# Design review: a minibinder for a DUF2383 domain-containing protein

The target was a DUF2383 domain-containing protein from an Acidobacteriota bacterium.

Target sequence: MDPAPTRVRERTRRLLGALYREEFRSAAYRAYYRRAREEHLRKMLGTFLDAQARMIGLLQGHLQDLGVQRAGRGVLLRVIRVVGSWVGTLTSLRGRDAILHRIQSEEGRGADHYGDEIDWEGWSEAEKQTLEGHACDQLYQKRWAGRIEDHLKSD

Starting binder sequence: MLTKKEKKLRRRAEEFHRNKDTNSIERYAIFNEAAEVNDPELIKELAELLGFTVEQILAAKEYYKERFGEEI

Folding the sequences together gives this model.
């Protein structure tokens, strides 16, 4: 088998996985945003939602370049969004501290996942730059959430 | 004098360098925190240990300030 088609399939699979994770997180964070009242928390969530929308667009663009025009499956993607929204809503009902803790965990886990992907040698340069950029942003976002948590506790 | 956080960060970078660590996420985690360092000598040391330039760390500092603008 020609190694080039095998690499395209593997890049596609990995990018789809990343897209599904971002869609889940975005659905959860939208649920947090609907319930958040504190000014700094709302500003943070708005910024994170914007970052997620940008990353989703970049992943979709890379997938289009690989021949995937409508990334994700309709049913699977719908299920992912519903589950993400449900998790986000339940976390929101547990209060502000639960939201901040969950966000720090999700940003850290996401950065770790992109870190694992960055080390794979099959990426194009543009794809690698996308993954590196988002991993760095997620590490910063994790620390931002921690600073807000510390700020609100010193109140 | 270095803060407690800055001493810990330097130790992390020294360990990464000593072990010839190839873990990209650890390298970027240290870099991410280095972008918040204000001591120019520490910035230079961290850049050298991680294999970045001082300019890259300073650019990251400006990027995070501009993009996230976090002031609490």
């Amino acid at each position: 088998m020609d190694p080039a088609p095998t690499r395209v399939r593997e890049r596609t699979r990995r990018l789809l996985g990343a897209l599904y994770r971002e869609e889940f997180r975005s659905a959860a964070y939208r649920a947090y945003y609907r319930r958040a009242r504190e000014e700094h928390l709302r500003k943070m969530l708005g910024t994170f939602l914007d970052a997620q929308a940008r990353m989703i667009g970049l992943l979709q663009g890379h997938l289009q370049d690989l021949g995937v025009q409508r990334a994700g499956r309709g049913v699977l993607l719908r299920v992912i969004r519903v589950v993400g929204s449900w998790v986000g809503t339940l976390t929101s009902l547990r209060g502000r501290d639960a939201i901040l803790h969950r966000i720090q965990s999700e940003e850290g886990r996401g950065a770790d996942h992109y870190g694992d992907e960055i080390d794979w040698e099959g990426w194009s340069e543009a794809e690698k730059q996308t993954l590196e950029g988002h991993a760095c942003d997620q590490l910063y976002q994790k620390r931002w959430a921690g600073r807000i948590e510390d700020h609100l506790k010193s109140d | 004098m270095l803060t407690k956080k800055e001493k810990k960060l330097r130790r992390r970078a020294e360990e990464f360098h000593r072990n010839k660590d190839t873990n990209s996420i650890e390298r970027y985690a240290i870099f991410n925190e280095a972008a918040e360092v204000n001591d120019p000598e520490l910035i230079k040391e961290l850049a050298e240990l991680l294999g970045f330039t001082v300019e890259q760390i300073l650019a990251a500092k400006e990027y995070y300030k501009e993009r996230f603008g976090e002031e609490i």

All structures and binding outcomes described here were predicted by computation, and none was measured.

## 1. I25P/I57F/R67K/I72L

In the starting design, the first reference, binder I25 lay against target A111, G115 and L139, R67 formed a salt bridge with target D137 close to R54, and I72 touched target I148 and H151. Binder I57 had no stable contact. The mutant ranked worse and could not be placed reliably on the target. Proline may have distorted binder helix 2, although its effect was not isolated.

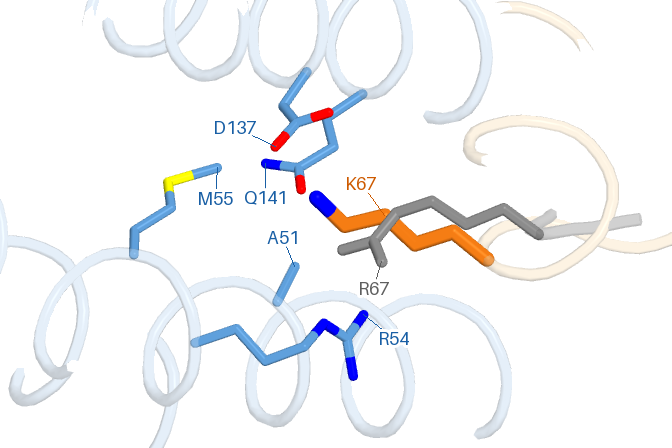
R67K near target R54 and D137, with the old side chain in gray, the new one in orange and target residues in blue. Throughout, dashed lines are the polar contacts of just the one model drawn; only those that persist from model to model count as bonds in the text.

## 2. N32E/F68I/E70Y

Binder N32 hydrogen-bonded to target R143 and the C136 backbone while touching L139 and Y140. Binder F68 sat among target T47, D137, Y140, Q141 and W144, and binder E70 grazed W144. Computed binding went down, and no dependable pose emerged. A charge at position 32 may have been costly beside nonpolar target side chains.

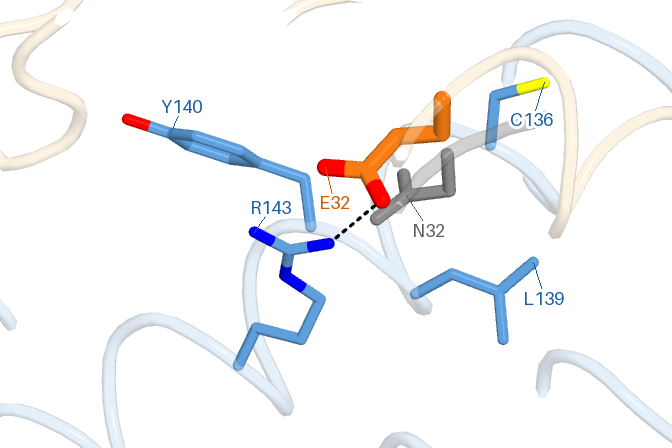
N32E with target C136, L139, Y140 and R143.

## 3. A29V/N32D/E36W

On binder helix 2, A29 brushed target L139, N32 lay against L139 and Y140, and E36 formed salt bridges with target R143 and R147. This mutant underperformed in silico. Its placement was uncertain, but tryptophan cannot form those salt bridges, and position 32 again carried an acid, so either could have contributed.

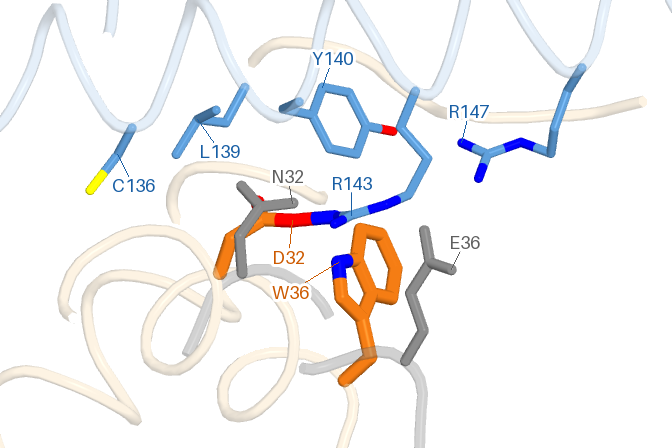
N32D/E36W with target L139, Y140, R143 and R147.

## 4. N23D/I25V/F68A

Binder loop residue N23 had no lasting contact, I25 met target A111, G115 and L139, and F68 covered the patch around target Y140 and W144. The mutant was expected to be a weaker binder. Without a reliable pose, lost packing from the smaller side chains was only a possible explanation.

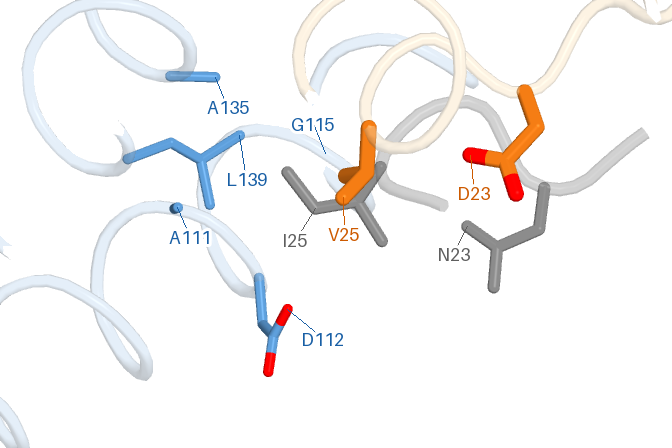
N23D/I25V near target A111, D112, G115 and L139.

## 5. S24T/Y28L/A29S

Binder S24 hydrogen-bonded to target D119, Y28 hydrogen-bonded to target E132 and touched C136, and A29 skimmed target L139. The mutant ranked better and became the reference.

Binder T24 kept the D119 bond and added contact with target I118, plausibly through its extra methyl group. Binder L28 retained target C136 but gave up E132, while S29 stayed marginal. The E132 bond therefore seemed dispensable, although no single mutation could be credited.

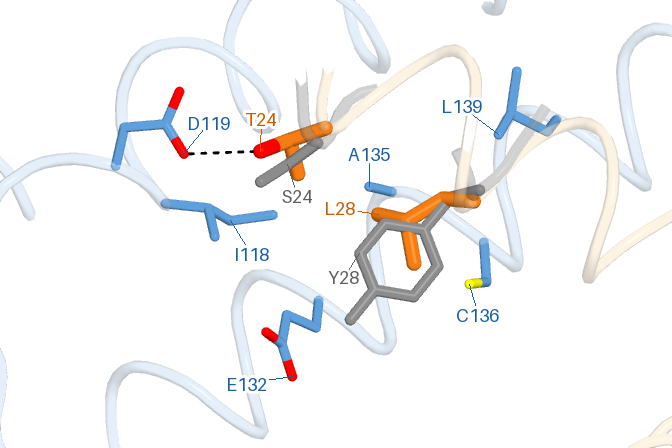
S24T/Y28L with target I118, D119, E132 and C136.

## 6. I25V/N32V/F68S

In the new reference, binder I25 touched target A111 and G115, N32 hydrogen-bonded to target R143 and the backbone of C136 and Y140, and F68 rested against target T47, Y140, Q141 and W144. Computed binding went up sharply, and all three mutations were carried forward.

Binder V25 touched target G115, and V32 nestled against target C136, L139 and Y140, a nonpolar patch that probably suited valine. Binder S68 touched target W144 and made a backbone hydrogen bond to K43. Elsewhere, binder E33 gained a salt bridge with target R143, binder Y64 replaced Y63 as the partner of target D137, and binder E70 lost its bond to K43. I25V had also appeared in mutant 4, which made the other mutations the likelier contributors.

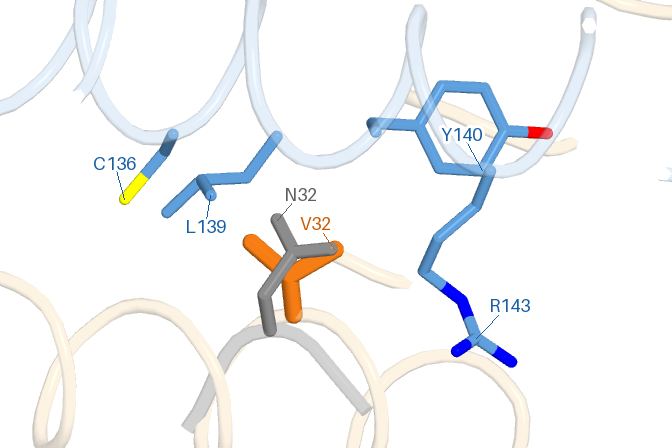
N32V with target C136, L139, Y140 and R143.

## 7. K5E/E14R/L49N

Binder K5 and E14 on helix 1 and L49 on helix 3 had no persistent target contact. The mutant ranked about the same and was not kept. The new side chains also stayed off the target, and hydrogen bonding to target D137 passed from binder Y64 to Y63 with no evident benefit.

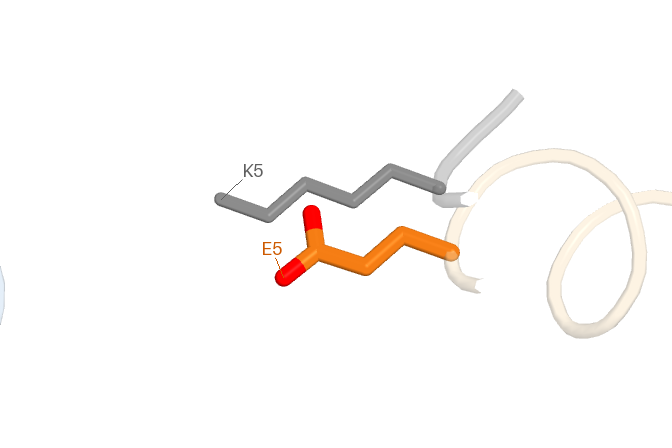
K5E, with no target residue near enough to draw.

## 8. K5E/K8E/I57V/E66K

Binder K5 and K8 on helix 1, like I57 and E66 on helix 4, did not steadily engage the target. The mutant outperformed the reference in silico and replaced it.

The new residues made no stable contacts either, but binder E71 gained contact with target W144, and binder Y63 took over target D137 from Y64. Mutant 7 shared both that handover and K5E, so neither seemed sufficient. An indirect effect of charge or helix packing was possible, but the contacts did not settle the cause.

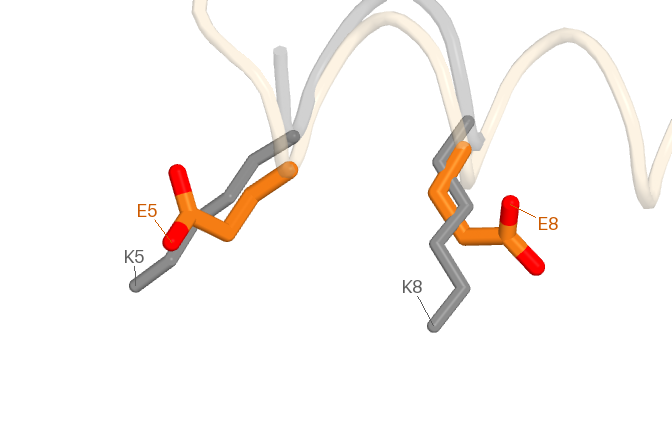
K5E/K8E, with no target residue within drawing range.

## 9. V25S/R67L/E71R/I72M

Binder V25 now touched target D112, R67 sat near the like-charged target R54, and I72 met target H40 and H151. Binder E71 hydrogen-bonded to target Y140, leaned on W144 and paired with R147. The mutant ranked worse.

Binder L67 reached target T47, but S25 made only glancing contacts, and R71 and M72 disengaged. The bonds from binder Y63 to target D137 and from S68 to target K43 also disappeared. Reversing the charge beside target R147 may have displaced the binder's tail.

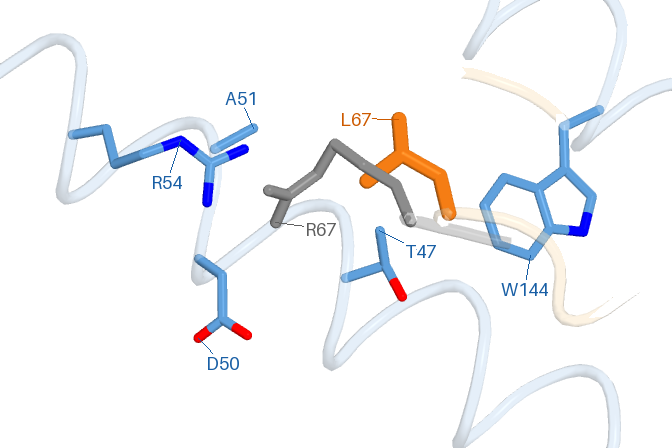
R67L near target T47, D50, R54 and W144.

## 10. F31Q/R67A/S68A

Binder F31 touched target C136, R67 neighboured target R54, and S68 hydrogen-bonded to target K43 and Y140. Computed binding fell steeply.

Binder Q31 left the target, A67 hardly reached it, and A68 kept only target W144. Binder E71 lost its contacts, and a new salt bridge from binder R27 to target E132 did not compensate. Removing the ring at 31 or the hydroxyl at 68 could each have mattered.

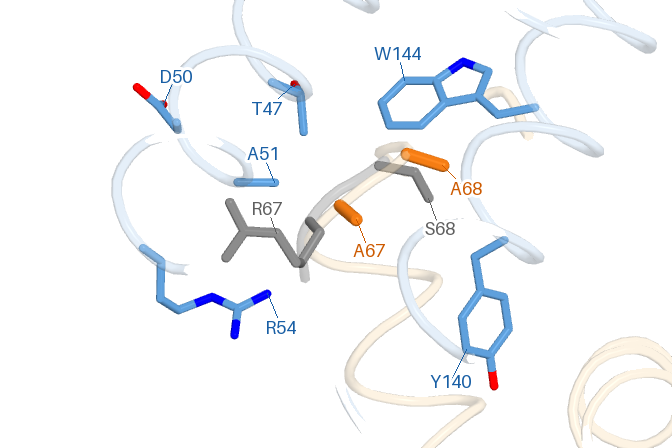
R67A/S68A with target T47, R54, Y140 and W144.

## 11. T24S/V32E/R67K/S68F

Binder T24 engaged target G115, I118 and D119, and V32 occupied the target's C136, L139 and Y140 patch. Binder R67 lay near target R54, and S68 bonded to target K43 and Y140. The mutant was expected to be a much weaker binder, and its pose was unresolved. Charge in the nonpolar patch was a plausible cause, alongside the two reversions to starting residues.

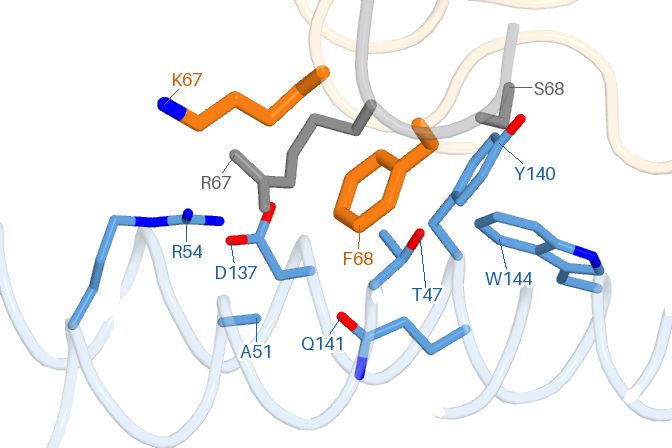
R67K/S68F with target T47, R54, D137, Y140 and W144.

## 12. E33D/R67D/E71T

Binder E33 paired with target R143, R67 faced target R54, and E71 contacted target Y140, W144 and R147. This combination ranked far worse.

Binder D33 preserved the salt bridge, but D67 formed none with target R54 despite its opposite charge. Binder T71 merely grazed target K43, and Y64 replaced Y63 at target D137. The shorter side chains at 67 and 71 may have lacked the necessary reach.

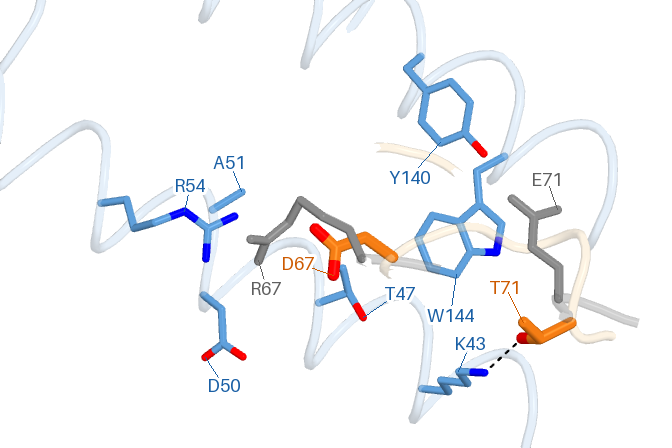
R67D/E71T near target K43, R54, Y140 and W144.

## 13. D21N/T24S/V25A/V32T

Binder D21 had no regular partner, T24 met target G115, I118 and D119, V25 touched target D112, and V32 lay against target C136, L139 and Y140. The mutant underperformed by a wide margin in silico.

Binder N21 stayed free, S24 retained target I118 and D119, and A25 shifted to target G115. Binder T32 gained hydrogen bonds to target R143 but lost Y140. Threonine is close to valine in size, which suggested that nonpolar character mattered more here than extra hydrogen bonds, though trimming 24 and 25 may also have hurt.

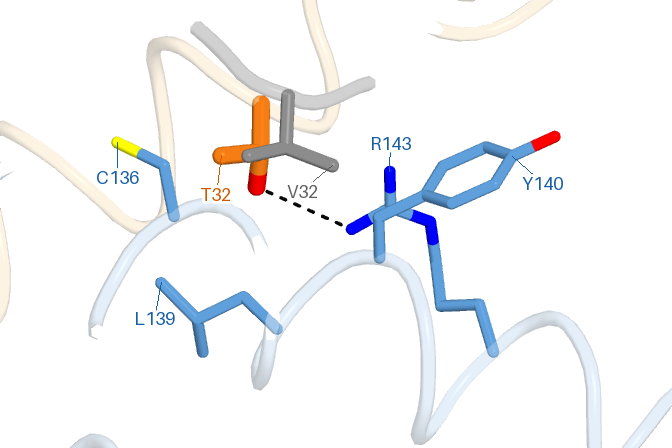
V32T beside target C136, L139, Y140 and R143.

## 14. V32E/E36S/E71D

Binder V32 covered the nonpolar patch, E36 paired with target R143 and R147, and E71 engaged target Y140, W144 and R147. Computed binding went down markedly.

Binder E32 formed a salt bridge with target R143 but abandoned C136 and L139. Binder S36 scarcely reached R143, D71 detached, and I72 lost target H151. The new ion pair apparently could not repay the lost packing and salt bridges.

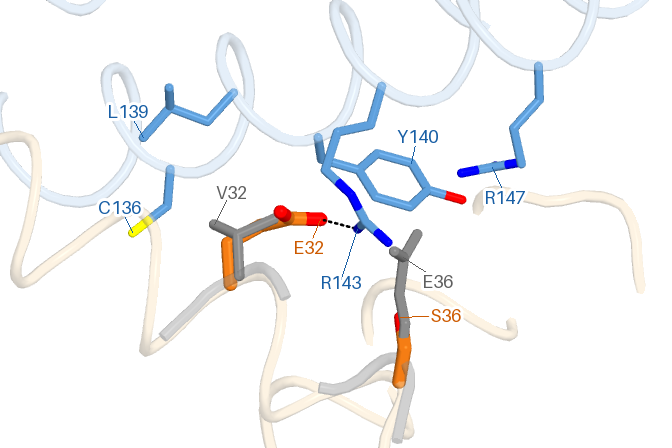
V32E/E36S with target C136, L139, Y140, R143 and R147.

## 15. S29N/Y64K/R67V/G69V

Binder Y64 rested on target Y140 and R67 lay near target R54, while S29 and G69 lightly touched target L139 and K43, respectively. The mutant ranked far worse, with no trustworthy placement. Loss of aromatic packing at 64, or of glycine's flexibility in the loop, might have been responsible.

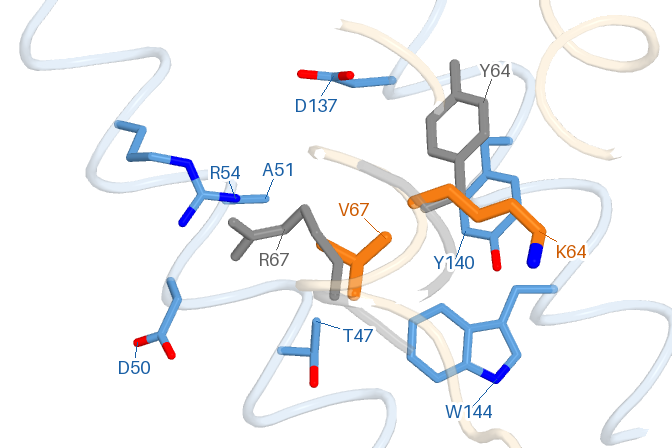
Y64K/R67V near target T47, R54, D137 and Y140.

## 16. E33Q/Y64V/R67E

Binder E33 formed a salt bridge with target R143, Y64 contacted target Y140, and R67 adjoined target R54. A much weaker binder was predicted. The pose was too uncertain to read, but neutralizing 33 and again removing the ring at 64 were both plausible costs.

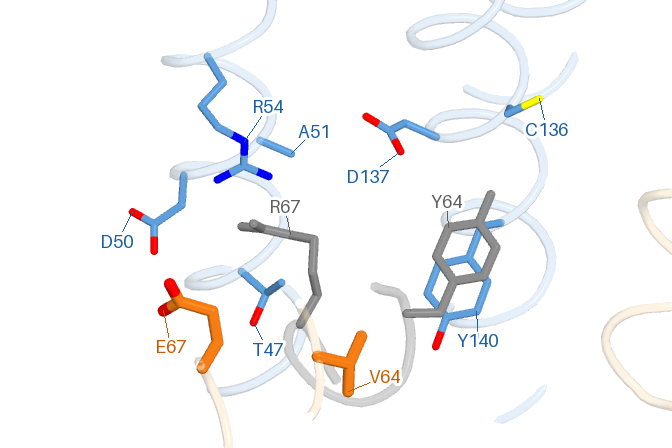
Y64V/R67E, laid onto the reference pose, with target R54, C136, D137 and Y140.

## 17. F31Y/R67L/I72F

Binder F31 lay against target C136, R67 near target R54, and I72 against target H40 and H151. Computed binding was essentially unchanged, and the reference stayed.

Binder Y31 kept target C136, L67 settled against target T47 and Y140, and F72 only brushed target R147. Binder E71 lost its contacts, so either the new packing compensated or the tail mattered less than earlier mutants had suggested.

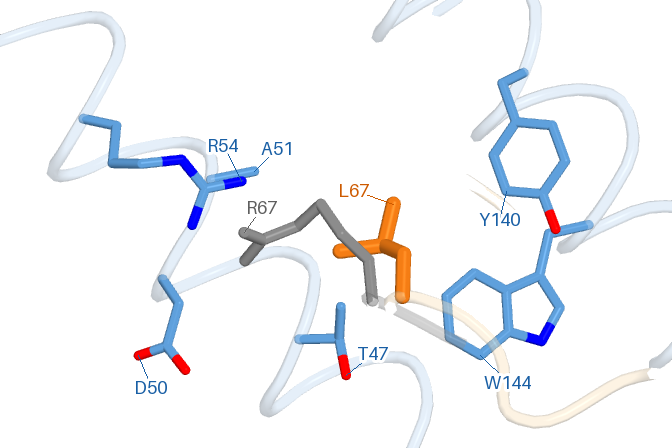
R67L with target T47, R54, Y140 and W144.

## 18. F31L/R67H/I72V

The same binder positions were mutated: F31 at target C136, R67 beside target R54, and I72 at target H40 and H151. The mutant heavily underperformed in silico.

Binder L31 and H67 made only faint contacts, V72 had no stable one, and the bonds from binder Y63 to target D137 and from S68 to target K43 vanished. Together with mutants 10 and 17, this suggested a preference for an aromatic ring at 31.

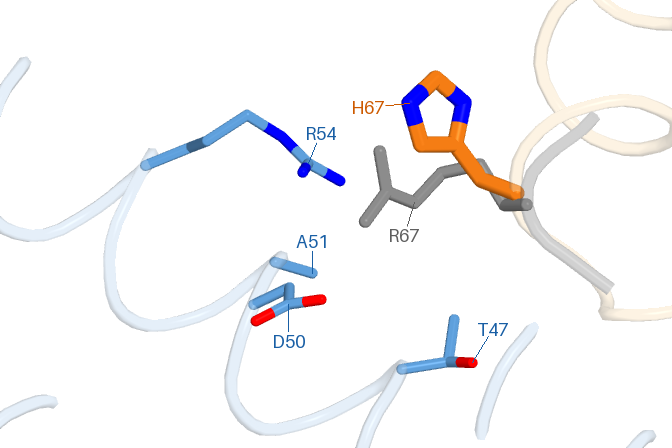
R67H near target T47, D50, A51 and R54.

## 19. E33K/R67H/S68R/E71Q

Binder E33 and E71 paired with target R143 and R147, respectively, R67 sat by target R54, and S68 bonded to target K43 and Y140. The mutant ranked far worse.

Binder K33 put a positive charge against target R143, R68 kept only packing with target Y140, H67 was peripheral and Q71 disengaged. Binder V32 also lost target L139, and Y63 lost target D137. Repulsion at 33 and crowding at 68 were likely contributors.

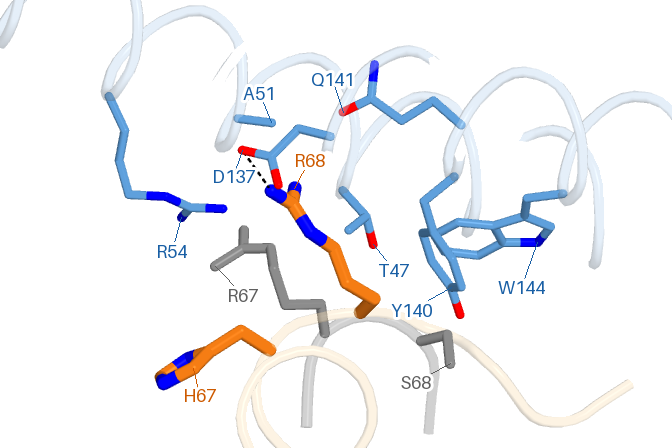
R67H/S68R with target T47, R54, D137, Y140 and W144.

## The final design

Mutant 8 was the best overall and ranked far better than the start, with a confidently predicted interface. It carried K5E/K8E/S24T/I25V/Y28L/A29S/N32V/I57V/E66K/F68S.

Final binder sequence: MLTKEEKELRRRAEEFHRNKDTNTVERLSIFVEAAEVNDPELIKELAELLGFTVEQVLAAKEYYKKRSGEEI

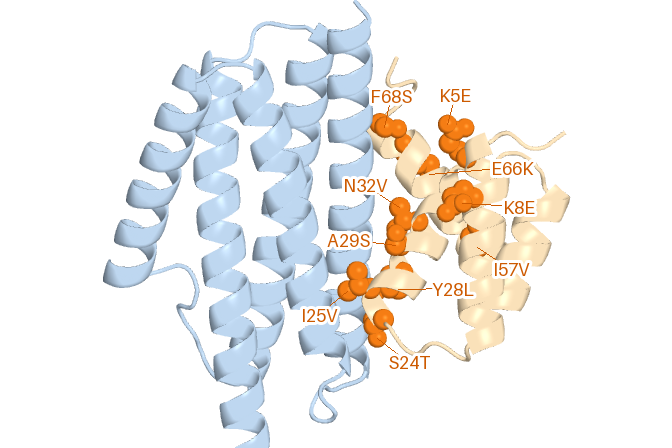
The whole final complex, with the target in pale blue, the binder in pale orange and side chains that differ from the start as orange spheres.

## What this target wants from a binder

Because mutations always came in groups, these preferences were inferred. On binder helix 2, the predictions favored valine at 32 against target C136, L139 and Y140, with leucine at 28 and an aromatic ring at 31 also covering C136. They favored threonine at 24 for target I118 and D119, valine at 25, and acids at 33 and 36 facing target R143 and R147.

On binder helix 4, the favored design had Y63 bonded to target D137, Y64 against target Y140, and a small hydroxyl side chain at 68 beside target K43, Y140 and W144. Binder E71 and I72 extended the interface, although one mutant lost their contacts at no net cost. Binder R67 looked awkward beside target R54, yet no mutant replacing it ranked better, even with an acid.

The predictions argued against charged or polar residues at 32, removing the acids at 33 and 36, losing the rings at 31 and 64, and replacing serine at 68 with alanine or a bulky residue. Extra hydrogen bonds or salt bridges did not rescue mutants that gave up packing on the target's nonpolar patch.